Interviewer: The target is geranylgeranylglyceryl phosphate synthase from Candidatus Thermoplasmatota.

Its sequence is: MTLLDPDKQTAEEAGRLASGAARSGSDAIMIGGSTGVTQEKADATVLAIKSAVSIPTILFPASAANLSRHADALYFMSLLNSRDPRLIVGEQRRAAPLVKKWGLETIPMAYLVIEPGMRAGEVGRADPILRSKPEEAVEYALAAQMLGMRLVYLEAGSGAPEPVPSEMIRAVRAAIDIPLVVGGGIRTAEAAGAVARAGADVVVTGTVVEREKDGEALRRIIEAVKAV

The starting minibinder is: MRKFNVLLKILLAMARSRYGSELEEVYSSDEDSENAVRLLEMRLNPDYYWYVLVDKNGRLIEIRRVRRRDRERFIRRIRRRYR

Predicted complex (target, then binder):
Amino acid sequence: MTLLDPDKQTAEEAGRLASGAARSGSDAIMIGGSTGVTQEKADATVLAIKSAVSIPTILFPASAANLSRHADALYFMSLLNSRDPRLIVGEQRRAAPLVKKWGLETIPMAYLVIEPGMRAGEVGRADPILRSKPEEAVEYALAAQMLGMRLVYLEAGSGAPEPVPSEMIRAVRAAIDIPLVVGGGIRTAEAAGAVARAGADVVVTGTVVEREKDGEALRRIIEAVKAV
Amino acid sequence: MRKFNVLLKILLAMARSRYGSELEEVYSSDEDSENAVRLLEMRLNPDYYWYVLVDKNGRLIEIRRVRRRDRERFIRRIRRRYR
């Protein structure tokens, strides 16, 4: 999946980046949102992307205020290792009536911030799971499955120097029976391949798209994941 | 199938690309039931399957990775729950 951030590009630029990602073999576009994203900007971004591609467009918001009814689905995520109850269930509570009114498909997601976490850890007020402690990631993932989450997302943070450790991915993969998503620090085909071989069912990329607009690096990443 | 939800579409695209497998229906309940379901199976490798349970409208009820050795027990459980 390819992650786009409305804070970092215009709606028109998002449409071009999404088109490039789809041509490179990406299976979905995720639309993030942190501080500074308005609903109007989220709507404009979603509409531009949907005009440019036919693959799914999924909201990945930090807050109830950043939703768009035009998206194909919403990652209804809970940051399980947040110190702030608002990021665990509070924003979901605020969003739920509107999401129901819009009939927007929800995908319940357990979102786990792994050290260093970067901006995702800061905005989410996370207590990051240390890279050296795969057992804690396993505990969270098992709890997520028992609570009925549809998938688990291991997040190293956008711009992280390295991906989630392969040992942690393998441990979580072995423990759960639901889909496993991994993102953060994935910049090369080799890194993406390693993450997939360790057991990730879905890989999320964002930083490569922002830095290389012709899609060559992204295409190699996607090919490496799909070759596993 | 216009009834498949977004998560299922993503997982199908990934599984076809990585494993060369397709979803195959292995059980369906009474079509006229309000609780009608279809159980779809995709072989991943010698040891594992994906199972996708959908309602009559194609809405995702459950997705699970199941070990080959647990296949028959899992299918029997679904049949009992969704006649």

Designer: All structures here, and all verdicts on binding, are computed rather than measured.

Interviewer: How does the binder fare with Leu11Val + Arg65Tyr?

Designer: It ranks worse than the start. Originally, Leu11 in helix 1 rests on the target's Pro179, while Arg65 in strand 4 pairs backbones with target Asp177 and hydrogen-bonds to the backbone of target Arg173. The variant has no reliable placement, so neither replacement can be singled out.

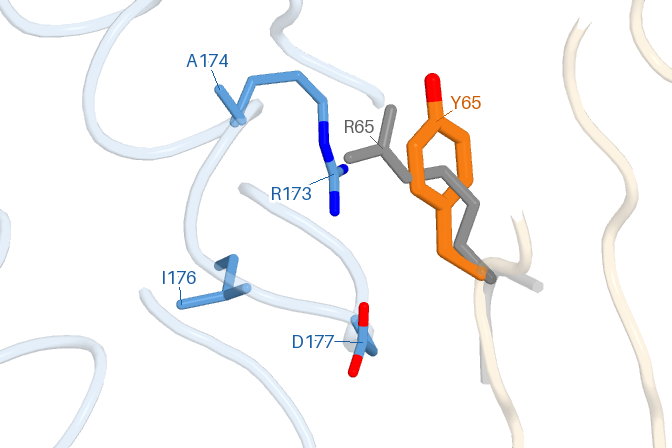
Arg65Tyr beside target Arg173 and Asp177, with the old side chain gray, the new one orange and target residues blue. Throughout, dashed lines are the polar contacts of just the one model drawn; the text counts only contacts that most of the models share.

Interviewer: What about Ile10Glu + Glu62Asp?

Designer: That step is predicted to impair binding. Ile10 in helix 1 sits against the target's Ala28 and Ile58, whereas Glu62 in strand 4 only grazes target Arg150. Burying a charge on a nonpolar patch is a plausible cost, but there is no dependable model of the variant to confirm it.

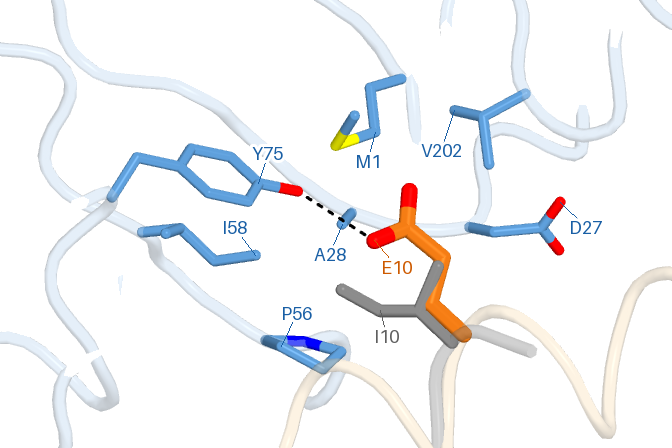
Ile10Glu among target Ala28, Pro56 and Ile58.

Interviewer: And Ala13Val + Arg18Lys, both in helix 1?

Designer: The pair ranks far worse. Ala13 lies against the target's Asp27, and Arg18 touches target Lys226 and hydrogen-bonds to the backbone of target Ala200. Valine is less comfortable in helices, and lysine offers fewer hydrogen bonds than arginine. Either could matter, as the new contacts are uncertain.

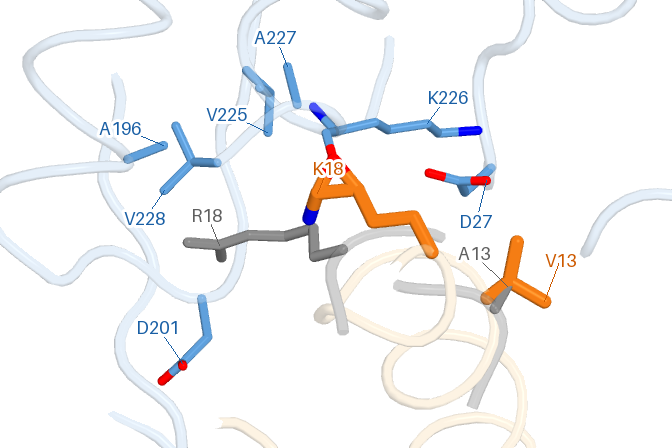
Ala13Val + Arg18Lys near target Asp27, Asp201 and Lys226.

Interviewer: What does Leu7Tyr do in the same helix?

Designer: It is predicted to be tolerated, ranking about level, so the start remains the current lead. Tyrosine keeps leucine's contact with the target's Ile107, adds Arg150 and Leu151, and hydrogen-bonds to the Arg150 backbone. Losses elsewhere, including binder Arg64's salt bridge to target Asp177, may cancel those gains.

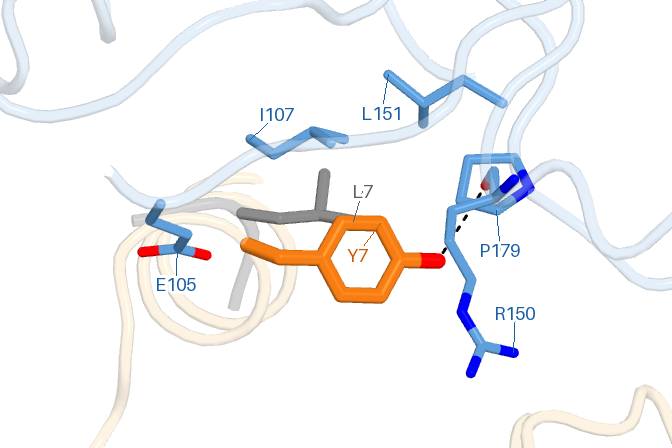
Leu7Tyr with target Ile107, Arg150 and Leu151.

Interviewer: How does Arg18Val + Trp50Tyr turn out?

Designer: It is predicted to be very damaging, and no convincing complex emerges. Valine cannot make Arg18's side-chain hydrogen bond to the target backbone. In strand 3, Trp50 covers the target's Ile178 and Pro179, where tyrosine would offer less surface. Their effects cannot be separated.

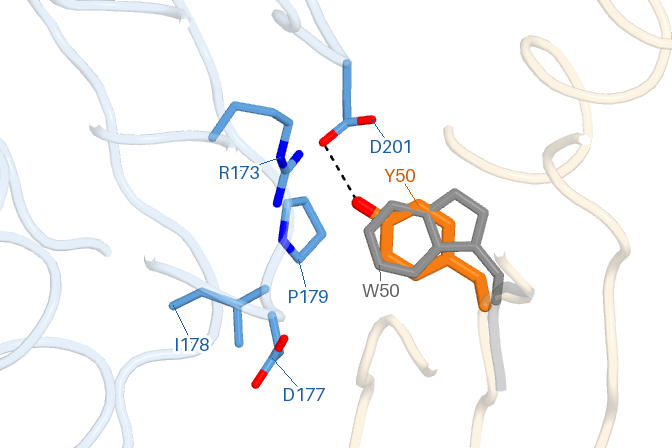
Trp50Tyr next to target Ile178, Pro179 and Asp201.

Interviewer: What happens with Arg65Lys?

Designer: This replacement is predicted to improve binding, and it becomes the current lead. Lysine keeps the backbone pairing with the target's Asp177 and gives up the hydrogen bond to Arg173, whose positive charge stays close. It also forms a salt bridge with target Asp201, which may account for the gain.

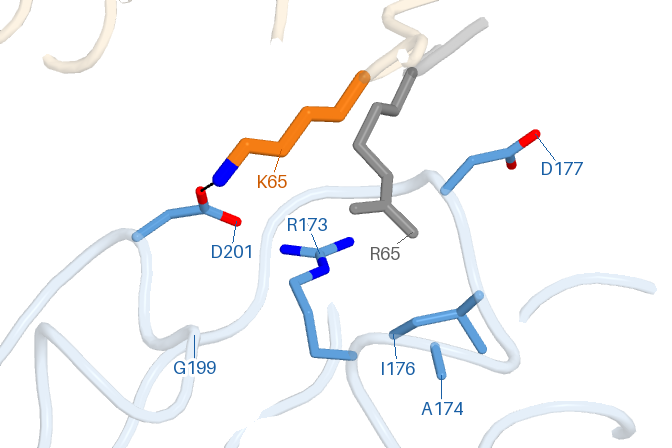
Arg65Lys with target Arg173, Asp177 and Asp201.

Interviewer: From there, what about Asn5Met + Lys65Glu?

Designer: It ranks far worse than the current lead. The binder's loop residue Asn5 touches target Glu105, and Lys65 pairs with target Asp201. Glutamate would bring a negative charge near both that aspartate and Asp177, so repulsion is plausible, though the placement is unreliable and methionine may contribute.

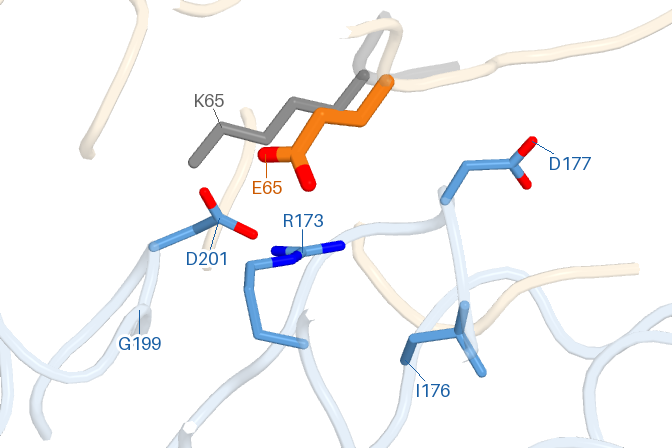
Lys65Glu, laid onto the earlier design's pose, near target Arg173, Asp177 and Asp201.

Interviewer: And Leu11Glu + Glu62Ala?

Designer: Binding is predicted to weaken. Position 11 trades its nonpolar contact with the target's Pro179 for a salt bridge to Arg150, and position 62 loses its faint touch on that arginine. The binder also sits differently, which suggests the new bridge comes at the expense of the earlier fit.

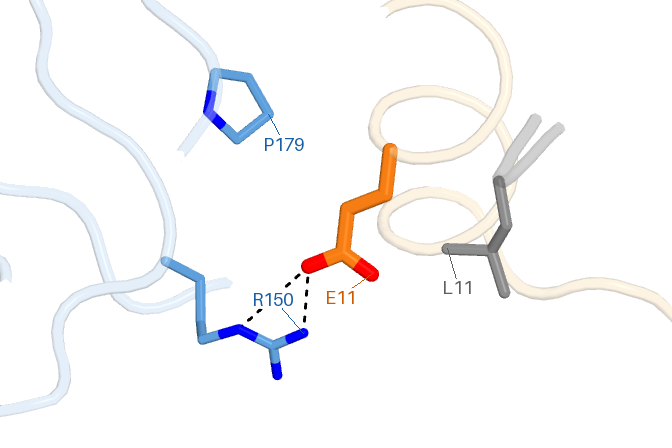
Leu11Glu by target Arg150 and Pro179, with the old binder laid onto the new pose.

Interviewer: What comes of Ile63Tyr + Arg64Ile in strand 4?

Designer: That step ranks worse. Ile63 only skims the target's Asp177 and Ile178, while tyrosine leans on Arg150. Isoleucine at 64 gives up the salt bridge to target Asp177, and binder Leu60 loses its backbone hydrogen bond to target Arg150. Those polar losses may outweigh the added packing.

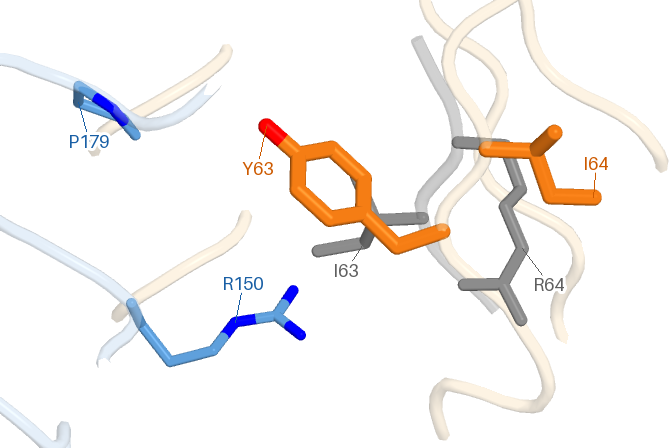
Ile63Tyr + Arg64Ile by target Arg150 and Pro179, with the old binder laid onto the new pose.

Interviewer: And Trp50Phe + Tyr51Val in strand 3?

Designer: The pair is predicted to be advantageous, and both carry forward. Phenylalanine lies on the target's Pro179 and Asp201 just as tryptophan does, and position 51 has no lasting target contact either way. Binder Ala13 regains target Asp27 while binder Met14 leaves target Val202. These contacts do not clearly explain the gain.

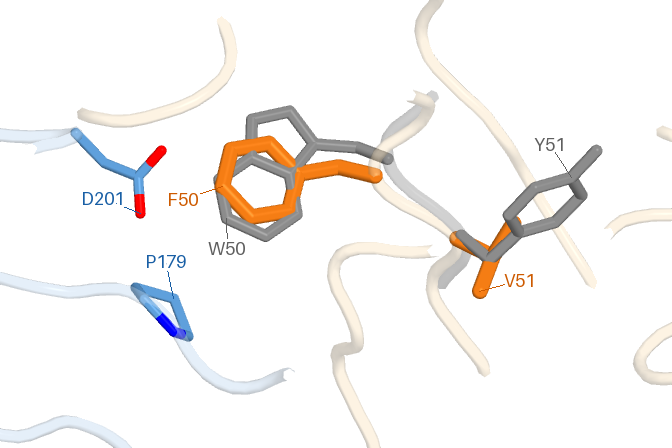
Trp50Phe + Tyr51Val with target Pro179 and Asp201.

Interviewer: What does Leu7Glu do?

Designer: It is predicted to impair binding. Leucine touches the target's Ile107 and Leu151. Glutamate keeps Ile107 and forms a salt bridge with target Arg150, but approaches the negative Glu105. Binder Val6 also loses its hold on target Pro56 and Ile58. Repulsion and lost packing may cost more than the bridge returns.

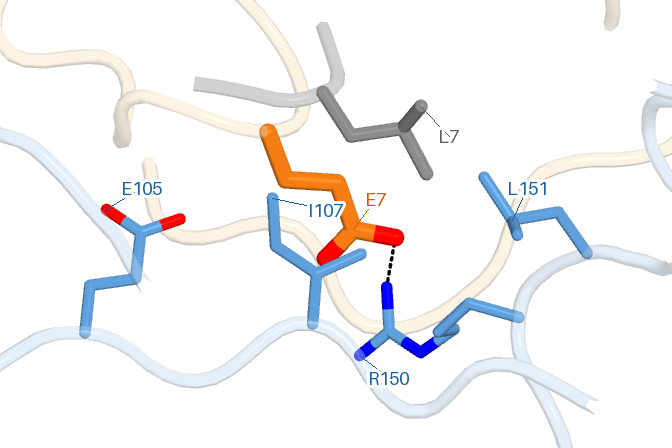
Leu7Glu among target Glu105, Ile107, Arg150 and Leu151.

Interviewer: And Leu7Glu + Arg38Val?

Designer: Together they rank better and become the current lead. Glu7 makes the same contacts as in the previous step, but binder Val6 now keeps its packing, and binder Met14 gains target Pro179 and Asp201. Arg38Val is the only difference between the two steps, yet position 38, in strand 2, makes no stable target contact before or after. Its effect is presumably indirect, and its value without Glu7 is unknown.

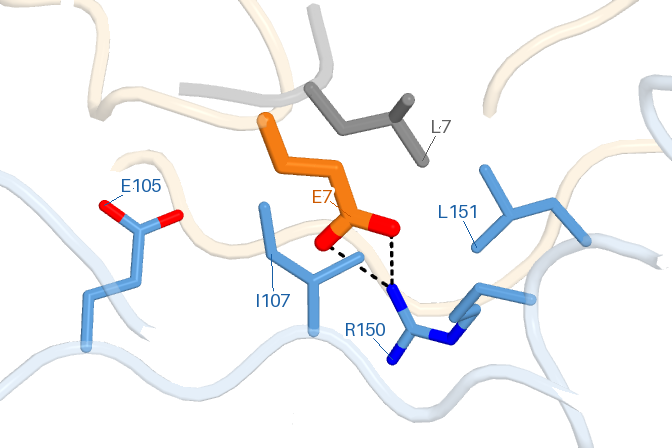
Leu7Glu beside target Glu105, Ile107 and Arg150.

Interviewer: How about Arg18Gln + Arg64Lys?

Designer: It is predicted to weaken binding greatly. Arg18 hydrogen-bonds to the backbones of target Ala196 and Ala200 and rests on Val228, whereas the shorter glutamine hardly reaches them. Lys64 keeps contact with target Asp177 and adds a salt bridge, so position 18 is the likelier cause, although it is not isolated.

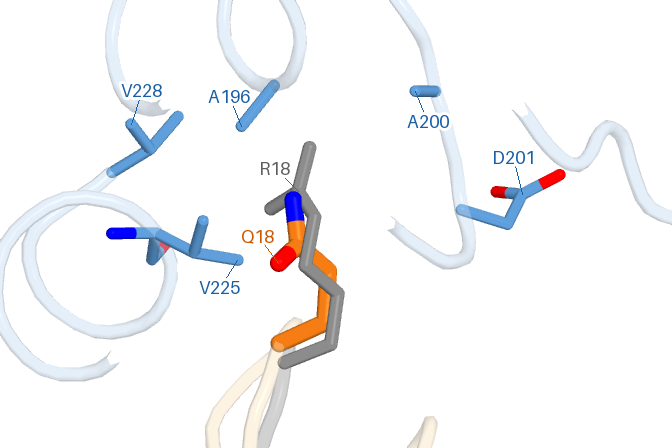
Arg18Gln near target Ala196, Ala200 and Val228.

Interviewer: What is the outcome of Glu7Ala?

Designer: It ranks far worse, with no trustworthy bound arrangement. Glu7 lies along the target's Ile107 and Arg150 and pairs with the arginine's charge. Leucine, tyrosine and glutamate all reach Ile107, so alanine is probably too short for this spot.

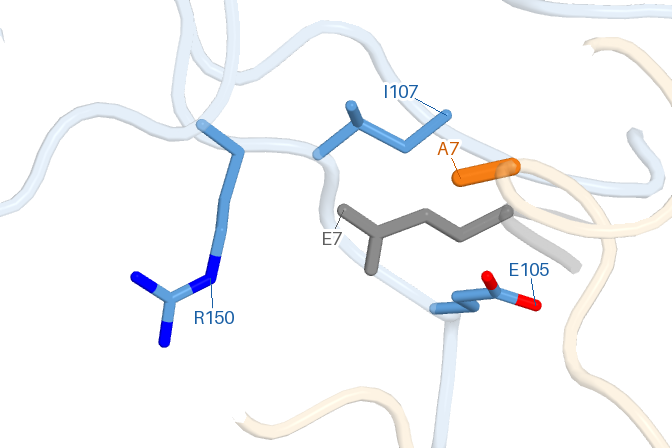
Glu7Ala with target Glu105, Ile107 and Arg150.

Interviewer: And Lys9Arg + Glu62Ile?

Designer: That step is predicted to be highly damaging. Lys9 in helix 1 merely brushes the target's Pro56, and neither Arg9 nor either residue at 62 holds a target contact. Binder Ile10, Ala13 and Met14 each lose some packing, while Arg18 and Lys65 gain contacts. This does little to explain so large a drop.

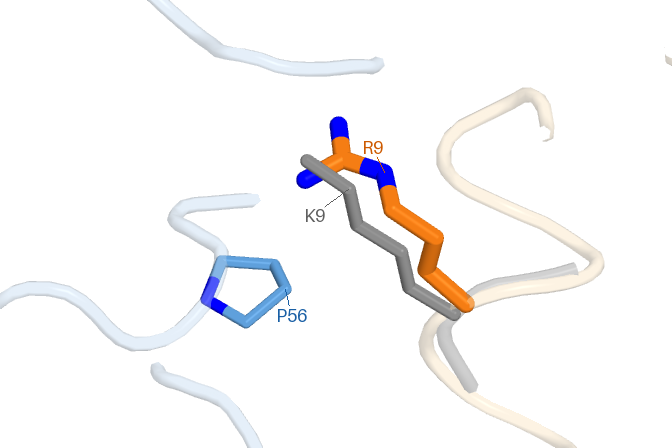
Lys9Arg near target Pro56.

Interviewer: What about Phe4Asp + Lys9Arg?

Designer: It ranks worse. Phe4, in a loop, has no persistent target contact, while aspartate just reaches target Glu105, and Arg9 again holds nothing. Binder Asn5 loses its hydrogen bond and packing with Glu105. An acid near that glutamate may unsettle the loop, but Lys9Arg could also be responsible.

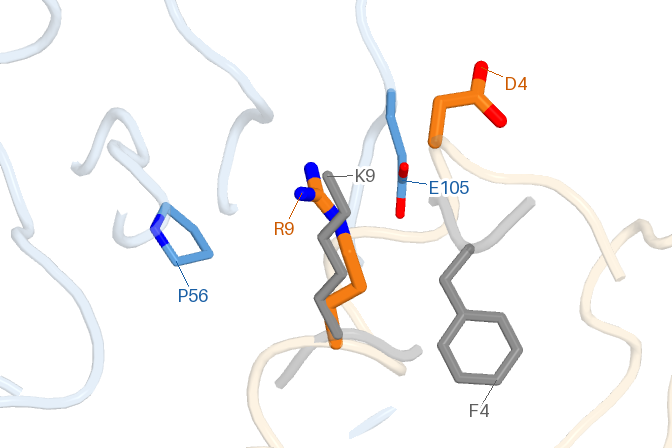
Phe4Asp + Lys9Arg with target Pro56 and Glu105.

Interviewer: How does Phe50Met + Leu60Lys fare?

Designer: Binding is predicted to weaken sharply. Phe50 covers the target's Ile178, Pro179 and Asp201, and the binder's loop residue Leu60 lies against target Arg150 with a backbone hydrogen bond. Losing the ring, or setting lysine beside an arginine, could each hurt, but the variant cannot be placed with confidence.

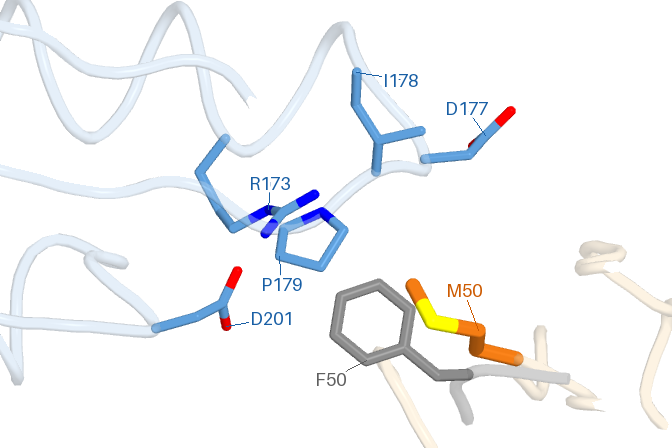
Phe50Met beside target Ile178, Pro179 and Asp201.

Interviewer: Which design ranks best overall?

Designer: The one carrying Leu7Glu + Arg38Val + Trp50Phe + Tyr51Val + Arg65Lys. It ranks far better than the start, and its interface is predicted with confidence.

Its sequence is: MRKFNVELKILLAMARSRYGSELEEVYSSDEDSENAVVLLEMRLNPDYYFVVLVDKNGRLIEIRKVRRRDRERFIRRIRRRYR

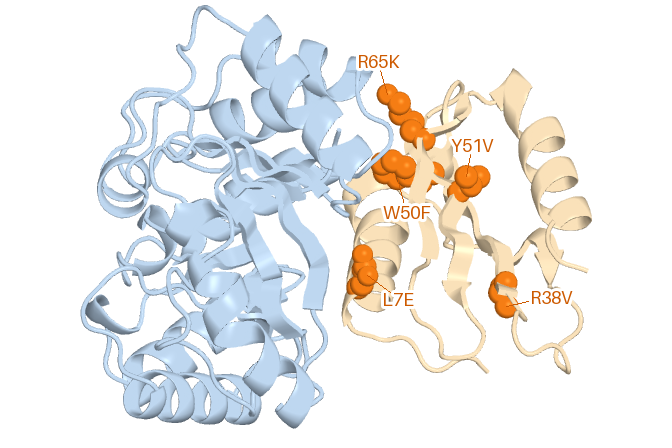
The whole final complex, with the target pale blue, the binder pale orange and side chains that differ from the start as orange spheres.

Interviewer: What does this target want from a binder?

Designer: The predictions favor a helix with nonpolar packing and long polar side chains toward its ends. Binder Val6 and Ile10 cover target Pro56 and Ile58, and binder Met14 meets target Pro179. Position 7 needs enough length to reach target Ile107, with glutamate favored only alongside Val38. Arginine suits position 18, where it bonds to the target backbone at Ala196 and Ala200.

On the binder's sheet, they favor phenylalanine at 50 over target Pro179, together with Val51, and lysine at 65. Backbone hydrogen bonds tie binder Leu60 to target Arg150 and binder Lys65 to target Asp177, which binder Arg64 also touches.

They argue against alanine at 7 and, less directly because the replacements come in pairs, against acids at 10, 11 or 65, shorter residues at 18, and arginine at 9. A new salt bridge alone does not ensure better predicted binding, especially when packing is lost nearby.